Tuning a minibinder against a Mut7-C RNase domain protein

The target is a Mut7-C RNase domain-containing protein from Thermotogota, or possibly one domain of it. The site combines a helix face with neighboring loops, and the binder is a 73-residue helical miniprotein.

Target sequence: MFFVDRMLGKLAKKLRLLGFDTMYINNIKEEAILQLCQQTGRILITRDKTLHRKAIKKGLKSFLINSEMWRDQLVELSKVFDLRKKDKIMMRCSLCNVDLVISSNEQIRKKVPLYVQETQDVFYTCPICGRVYWEGTHVQHIFEEFRRLGF

Starting binder: QPPIDFSGMTKDEAARALFERMLARLKREGFSEEDLKDFVDFFKWLRKNLPDADAEEIEQALRARRKWLRERR

Here is the predicted structure of the unmutated complex.
């Protein structure tokens, strides 16, 4: 769905947690960004006015962000894109950008402290990197932030 | 499918392993020979233009190209 420009890594992670397929690559040259967006059909998200205008000139979809903080950046994006978390949209891994899967307690038993297992009902796991997410983690804090922002 | 163990691999070896796995997936999913050639050309472009990309970045790009090829039909 999105390609997020360099230096916007926090925004990319938040978009993934909201369930949006968001590509982000460090140490990538401007020309490669444009070609990759064309070759993958992604909407460019950038703060760089020059890159934005080059993308538009090439017929690519591009959104120019002005805000510096990820919360304000999400508000800006929401004015153009429907970022409300829809029913049945699965959260994505903030690192790997893949859909998370709901996990049984036995699959995660050795990956989380016992006190977490005793207090939490639902776990989500990345099938690529194995990172575990649950209610009462930074995920819950992020969703509370999303709710305060109107998501 | 278990993740690829990249320990002991160079960046080129890791990228090739990810590419071969994804190419095999495209074949199983019935992509045409034209699409398979397109995917090979895309990987060559990745290696030339993103030589320093880590395994996760390469895998992201490969997944994104597969999705684009699937959806343009």
């Amino acid at each position: 769905m999105f390609f997020v420009d360099r230096m916007l890594g926090k925004l990319a992670k938040k978009l993934r947690l909201l369930g949006f397929d968001t590509m982000y690559i460090n140490n990538i040259k401007e020309e490669a960004i444009l070609q990759l967006c064309q070759q993958t059909g992604r909407i460019l998200i950038t703060r760089d006015k020059t890159l934005h205008r080059k993308a538009i000139k090439k017929g690519l979809k591009s959104f120019l962000i002005n805000s510096e903080m990820w919360r304000d950046q999400l508000v800006e994006l929401s004015k153009v894109f429907d970022l409300r978390k829809k029913d049945k949209i699965m959260m994505r891994c903030s690192l790997c950008n893949v859909d998370l899967v709901i996990s049984s307690n036995e699959q995660i038993r050795k990956k989380v402290p016992l006190y977490v297992q005793e207090t939490q009902d639902v776990f989500y796991t990345c099938p690529i990197c194995g990172r575990v997410y649950w209610e009462g983690t930074h995920v819950q804090h992020i969703f509370e932030e999303f709710r305060r922002l109107g998501f | 499918q278990p993740p690829i163990d990249f320990s002991g691999m160079t960046k080129d070896e890791a990228a090739r392993a990810l590419f071969e796995r994804m190419l095999a997936r495209l074949k199983r999913e019935g992509f045409s020979e034209e699409d398979l050639k397109d995917f090979v050309d895309f990987f060559k472009w990745l290696r030339k233009n993103l030589p320093d990309a880590d395994a996760e970045e390469i895998e992201q790009a490969l997944r994104a190209r597969r999705k684009w090829l699937r959806e343009r039909r």

Initially, binder Phe42 and Trp45, on helix 2, rest on the target helix around Leu36. A binder loop meets target Ile25 and Ile28, while binder helix 3 reaches target residues including Arg16, Thr40 and Cys96. All structures and effects here come from computational prediction, with nothing measured in a lab. Each step mutates the current lead, the best binder so far.

Problem: What does W45Y do on binder helix 2?

Solution: W45Y gives a large predicted loss. Trp45 lies against target Ala32, Gln35 and Leu36 and hydrogen bonds to Gln35, whereas the tyrosine variant cannot be placed reliably. A single ring may cover too little of this helix face.

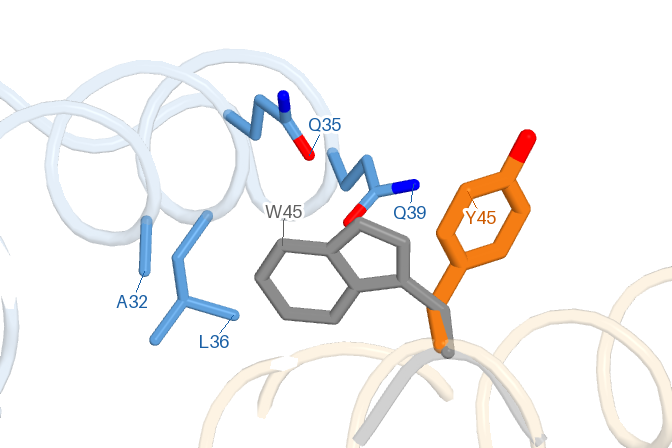
W45Y overlaid on the earlier pose, with the old side chain gray, the new one orange, and target Ala32, Gln35, Leu36 and Gln39 blue. Each close-up shows one of several predicted models, with close polar atoms joined by dashes; only those that persist from model to model count as bonds in the text.

Problem: How does L50E fare in the binder's loop?

Solution: L50E is predicted to weaken binding sharply. Leu50 nestles against target Ile25 and Ile28, and with glutamate no convincing complex emerges. Burying a charge against these hydrophobic side chains is probably costly.

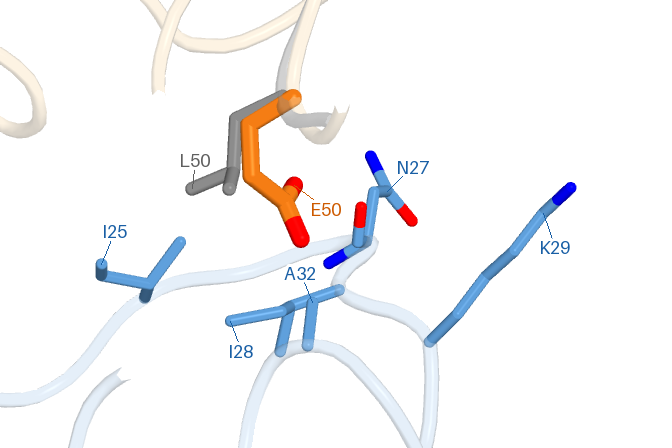
L50E overlaid on the earlier pose, near target Ile25 and Ile28.

Problem: What follows from A64V on binder helix 3?

Solution: A64V is expected to reduce affinity greatly. Ala64 sits against target Thr40, while valine leaves the binder's placement uncertain. There may be no room for a branched side chain.

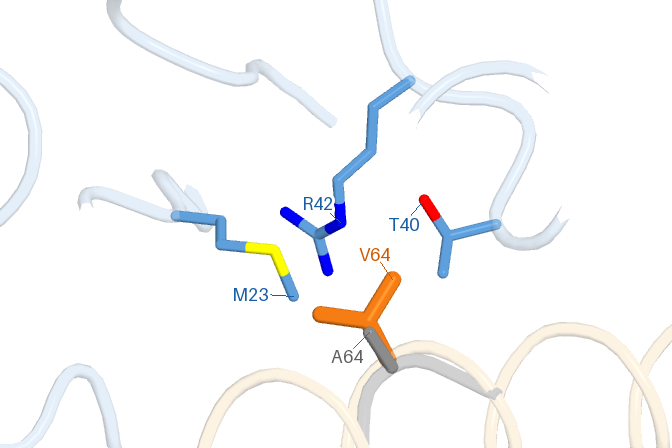
A64V overlaid on the earlier pose, near target Met23, Thr40 and Arg42.

Problem: What about E57I, earlier in that helix?

Solution: E57I is a predicted loss. Glu57 touches target Ile25 and hydrogen bonds to the backbone of Asn26. Isoleucine's side chain cannot make that bond, which may explain why the variant lacks a dependable pose.

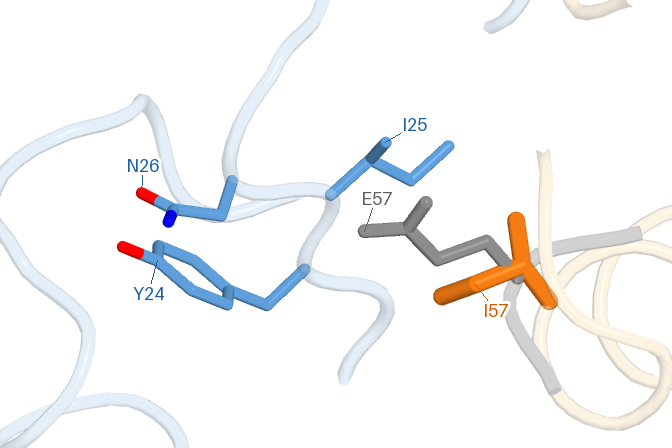
E57I beside target Tyr24, Ile25 and Asn26.

Problem: How does binder helix 2 respond to W45H?

Solution: A large predicted loss follows W45H. Tryptophan's fit against target Ala32, Gln35 and Leu36 gives way to an uncertain complex. Histidine can hydrogen bond but, like tyrosine, presumably offers too little surface.

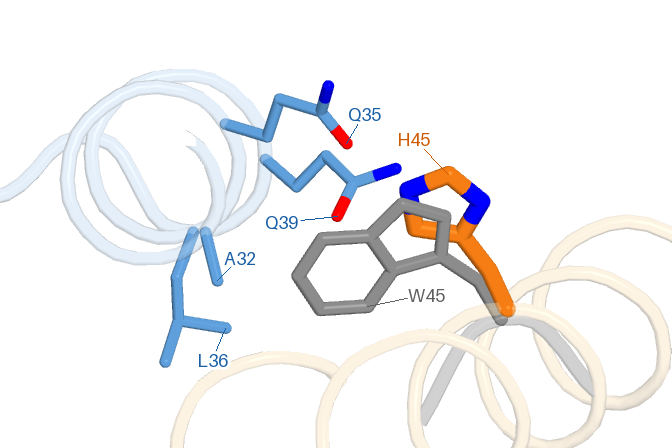
W45H overlaid on the earlier pose, near target Ala32, Gln35 and Leu36.

Problem: What does E56S change on binder helix 3?

Solution: E56S is predicted to strengthen binding and joins the current lead. Glutamate and serine both only graze target Leu95 and Cys96, so the contacts do not explain the gain.

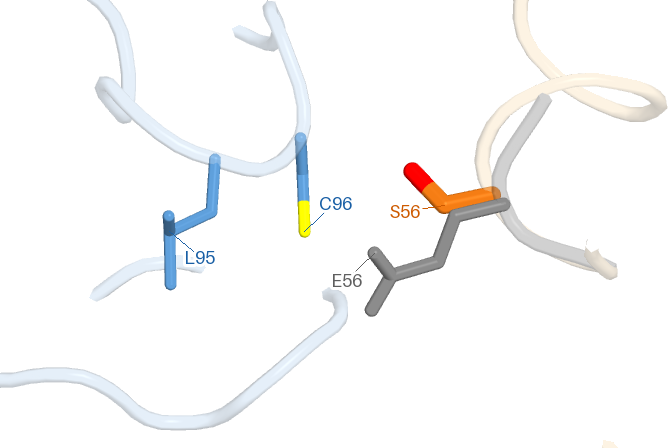
E56S beside target Leu95 and Cys96.

Problem: How does A64Y play out on the same helix?

Solution: For A64Y, the predicted loss is large. Alanine's contact with target Thr40 is replaced by no trustworthy arrangement. Together with valine, this suggests a tight space where the chains meet.

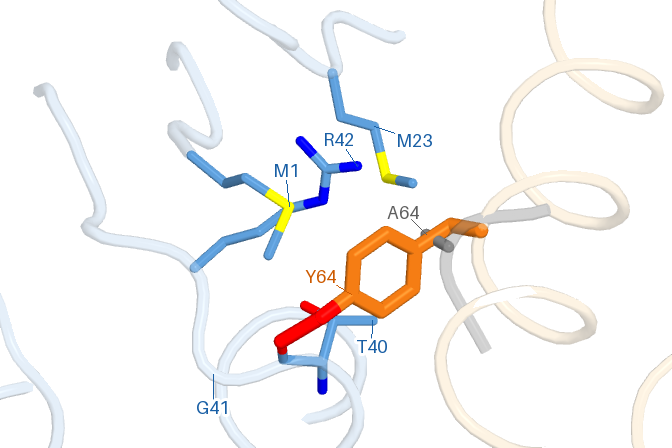
A64Y beside target Met23, Thr40, Gly41 and Arg42.

Problem: What is the effect of E59N on binder helix 3?

Solution: E59N leaves predicted binding about the same and is not kept. Either residue just brushes target Ile128. Binder Gln60 gains contact with target Met23 and a hydrogen bond to the Tyr24 backbone. Meanwhile, binder Arg63 loses its bond to the target's Cys96 backbone and nears the similarly charged Arg92. These shifts may cancel out.

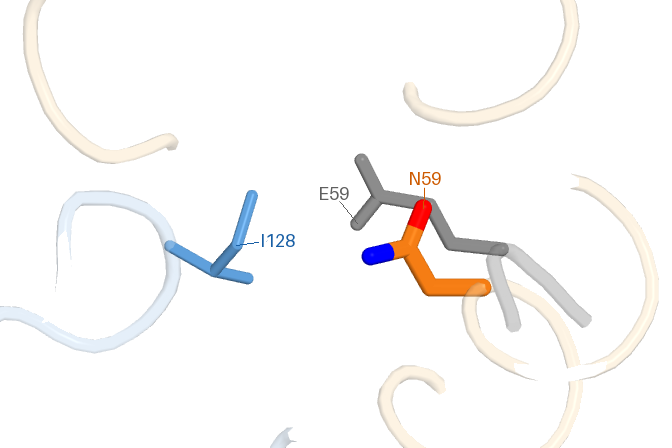
E59N beside target Ile128.

Problem: What happens with Q60Y, one position along?

Solution: Q60Y is expected to reduce affinity substantially. In the current lead, Gln60 hydrogen bonds to target Arg16 and leans on Asn97, but the variant has no well-defined docking position. A rigid ring probably fits this polar spot less well than a flexible amide.

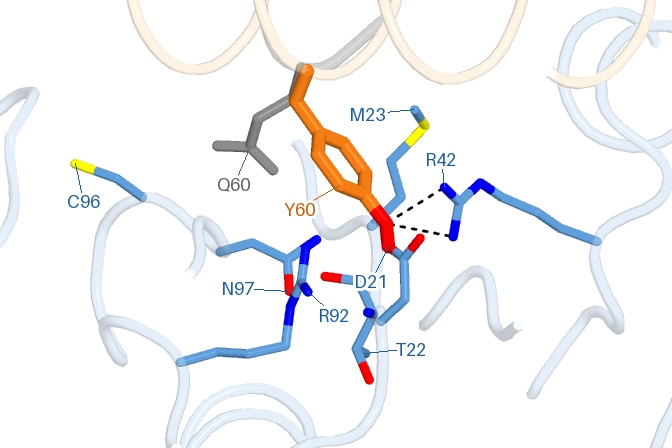
Q60Y among target Asp21, Met23, Cys96 and Asn97.

Problem: What does W68G do near the end of binder helix 3?

Solution: W68G brings a steep predicted loss. Trp68 covers target Gln39, Thr40 and Gly41, and without it the modelled complex is unreliable. Glycine removes that packing surface and may also loosen the helix.

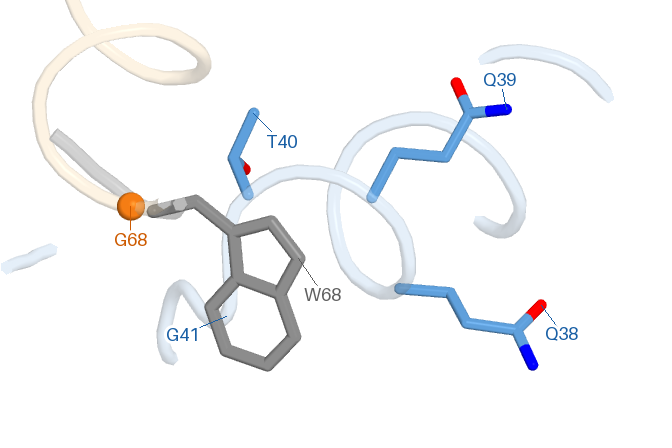
W68G overlaid on the earlier pose, near target Gln39, Thr40 and Gly41.

Problem: And W68F at the same position?

Solution: W68F is expected to enhance affinity and is carried forward with E56S. Phenylalanine still covers target Gln39, Thr40 and Gly41. Binder Arg63 gains a hydrogen bond to the target's Asn97 backbone, while binder Trp45 loses its bond to target Gln35. The more compact ring may let helix 3 settle better.

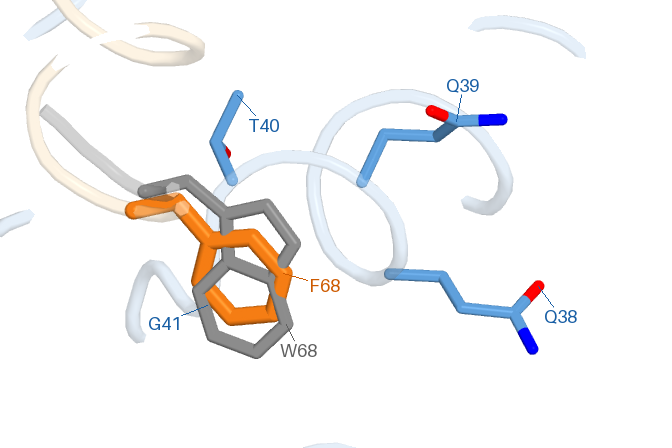
W68F beside target Gln39, Thr40 and Gly41.

Problem: Where does F68M take the current lead?

Solution: F68M is predicted to weaken binding greatly. Methionine reaches target Gln39 and Thr40 but misses Gly41. Binder Gln60 trades its hydrogen bond to target Arg16 for bonds to Asn97 and the Cys96 backbone, and binder Arg63 loses its bonds to the backbone of both. A flat ring at position 68 may help align the whole helix.

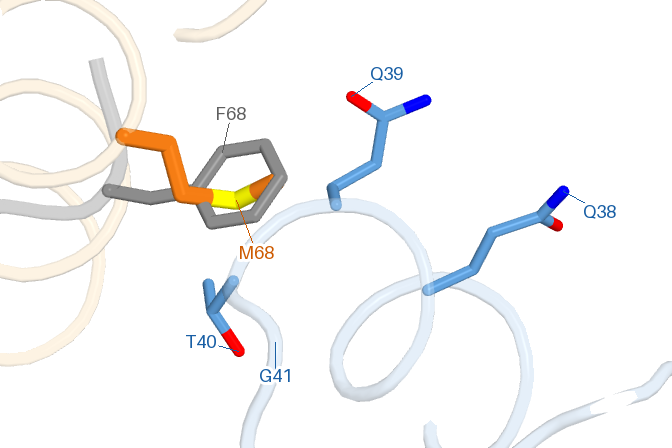
F68M beside target Gln39, Thr40 and Gly41.

Problem: How does A64Y behave now that the binder carries Phe68?

Solution: A64Y is again a large predicted loss. Alanine rests on target Thr40, while the tyrosine variant finds no credible placement. Shrinking the ring one turn away apparently does not make enough room.

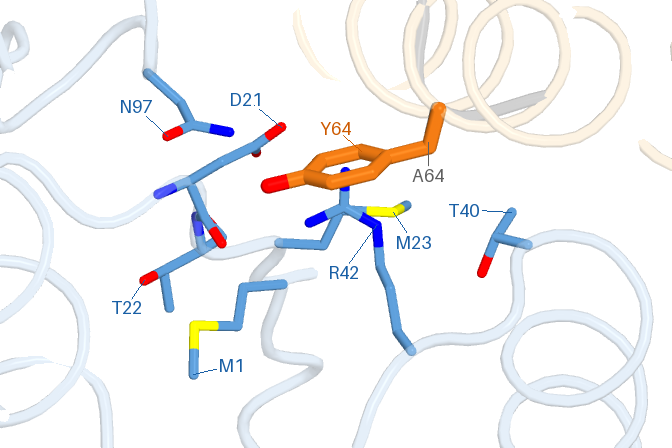
A64Y overlaid on the earlier pose, near target Met23, Thr40 and Arg42.

Problem: What comes of L50V in the binder's loop?

Solution: L50V yields a predicted gain and enters the current lead. Valine keeps leucine's contact with target Ile28 but gives up Ile25, and binder Asp52 now touches and hydrogen bonds to target Asn27. A shorter side chain that stays hydrophobic, unlike glutamate, may let the loop draw closer.

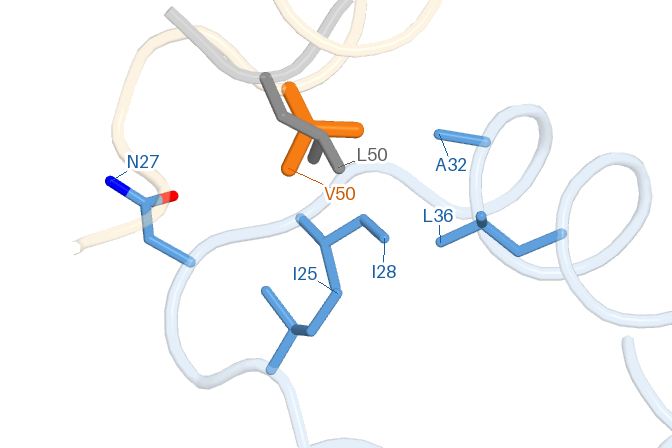
L50V beside target Ile25, Asn27 and Ile28.

Problem: What does R25I do on binder helix 1?

Solution: Predicted affinity is essentially unchanged by R25I, which is not retained. Neither side chain makes lasting contact with the target, the likely reason it matters so little.

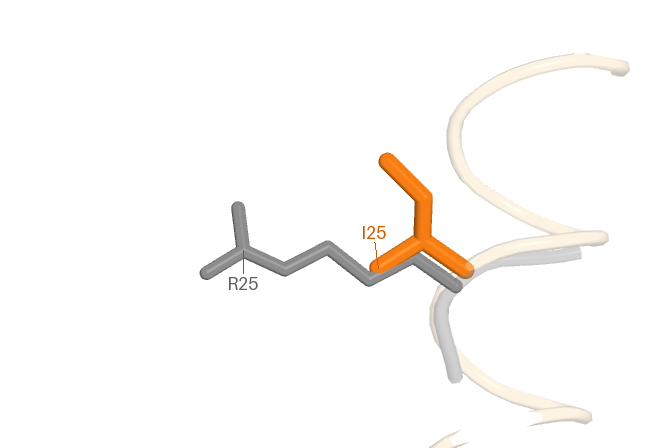
R25I, with no target residue close enough to draw.

Problem: How does W45E fare on binder helix 2?

Solution: W45E produces a large predicted loss. Glutamate hydrogen bonds to target Gln35 and Gln39 but gives up tryptophan's packing against Ala32, Gln35 and Leu36. Binder Asp52 also lets go of target Asn27, and binder Gln60 stops packing against target Cys96. As with tyrosine and histidine, polar groups seem a poor substitute for a broad ring.

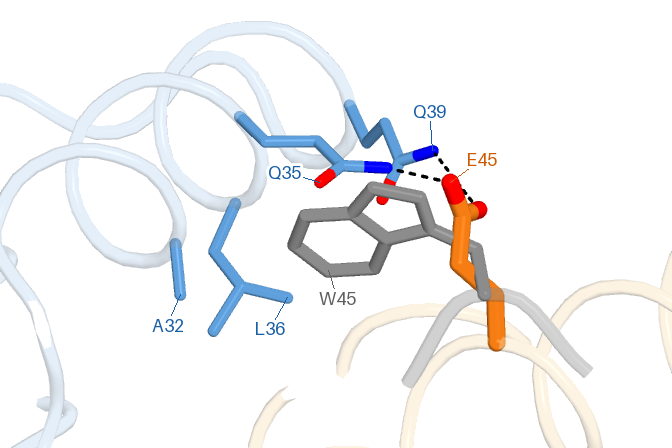
W45E beside target Ala32, Gln35, Leu36 and Gln39.

The best design overall is E56S/W68F/L50V, a large predicted gain over the start, with a confidently modelled interface.

Final binder: QPPIDFSGMTKDEAARALFERMLARLKREGFSEEDLKDFVDFFKWLRKNVPDADASEIEQALRARRKFLRERR

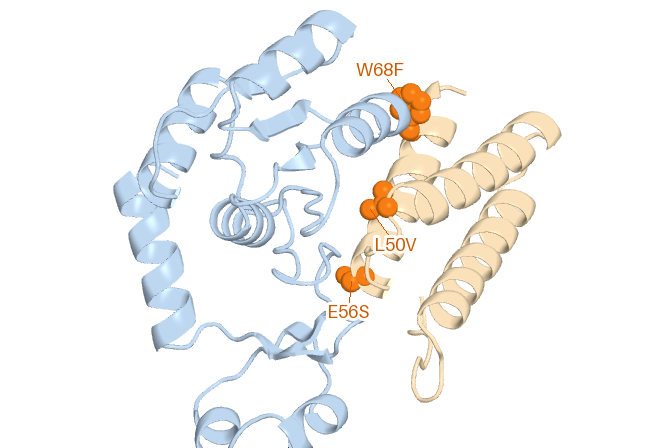
The final complex, with the target pale blue, the binder pale orange and the side chains changed from the start as orange spheres.

For this target, the predictions favor closely fitted packing along its helix. Binder Phe42, never mutated, meets target Leu36 and Gln39. Position 45 favors tryptophan, apparently for its breadth, since its hydrogen bond is absent from the final model. Position 64 favors a small alanine against target Thr40, and position 68 an aromatic ring over target Gln39 to Gly41, with phenylalanine ahead of tryptophan. In the binder's loop, position 50 does best with a compact hydrophobic valine against target Ile28.

Around this packing, the final model has hydrogen bonds from binder Asp52 to target Asn27 and from binder Gln60 to target Arg16, while binder Glu57, Gln60, Arg63 and Arg65 bond to the target's backbone. Serine is favored over glutamate at binder position 56, for unclear reasons. The predictions argue against a binder with smaller residues at 45, negative charge at 50, isoleucine at 57, tyrosine at 60, extra bulk at 64 or no ring at 68.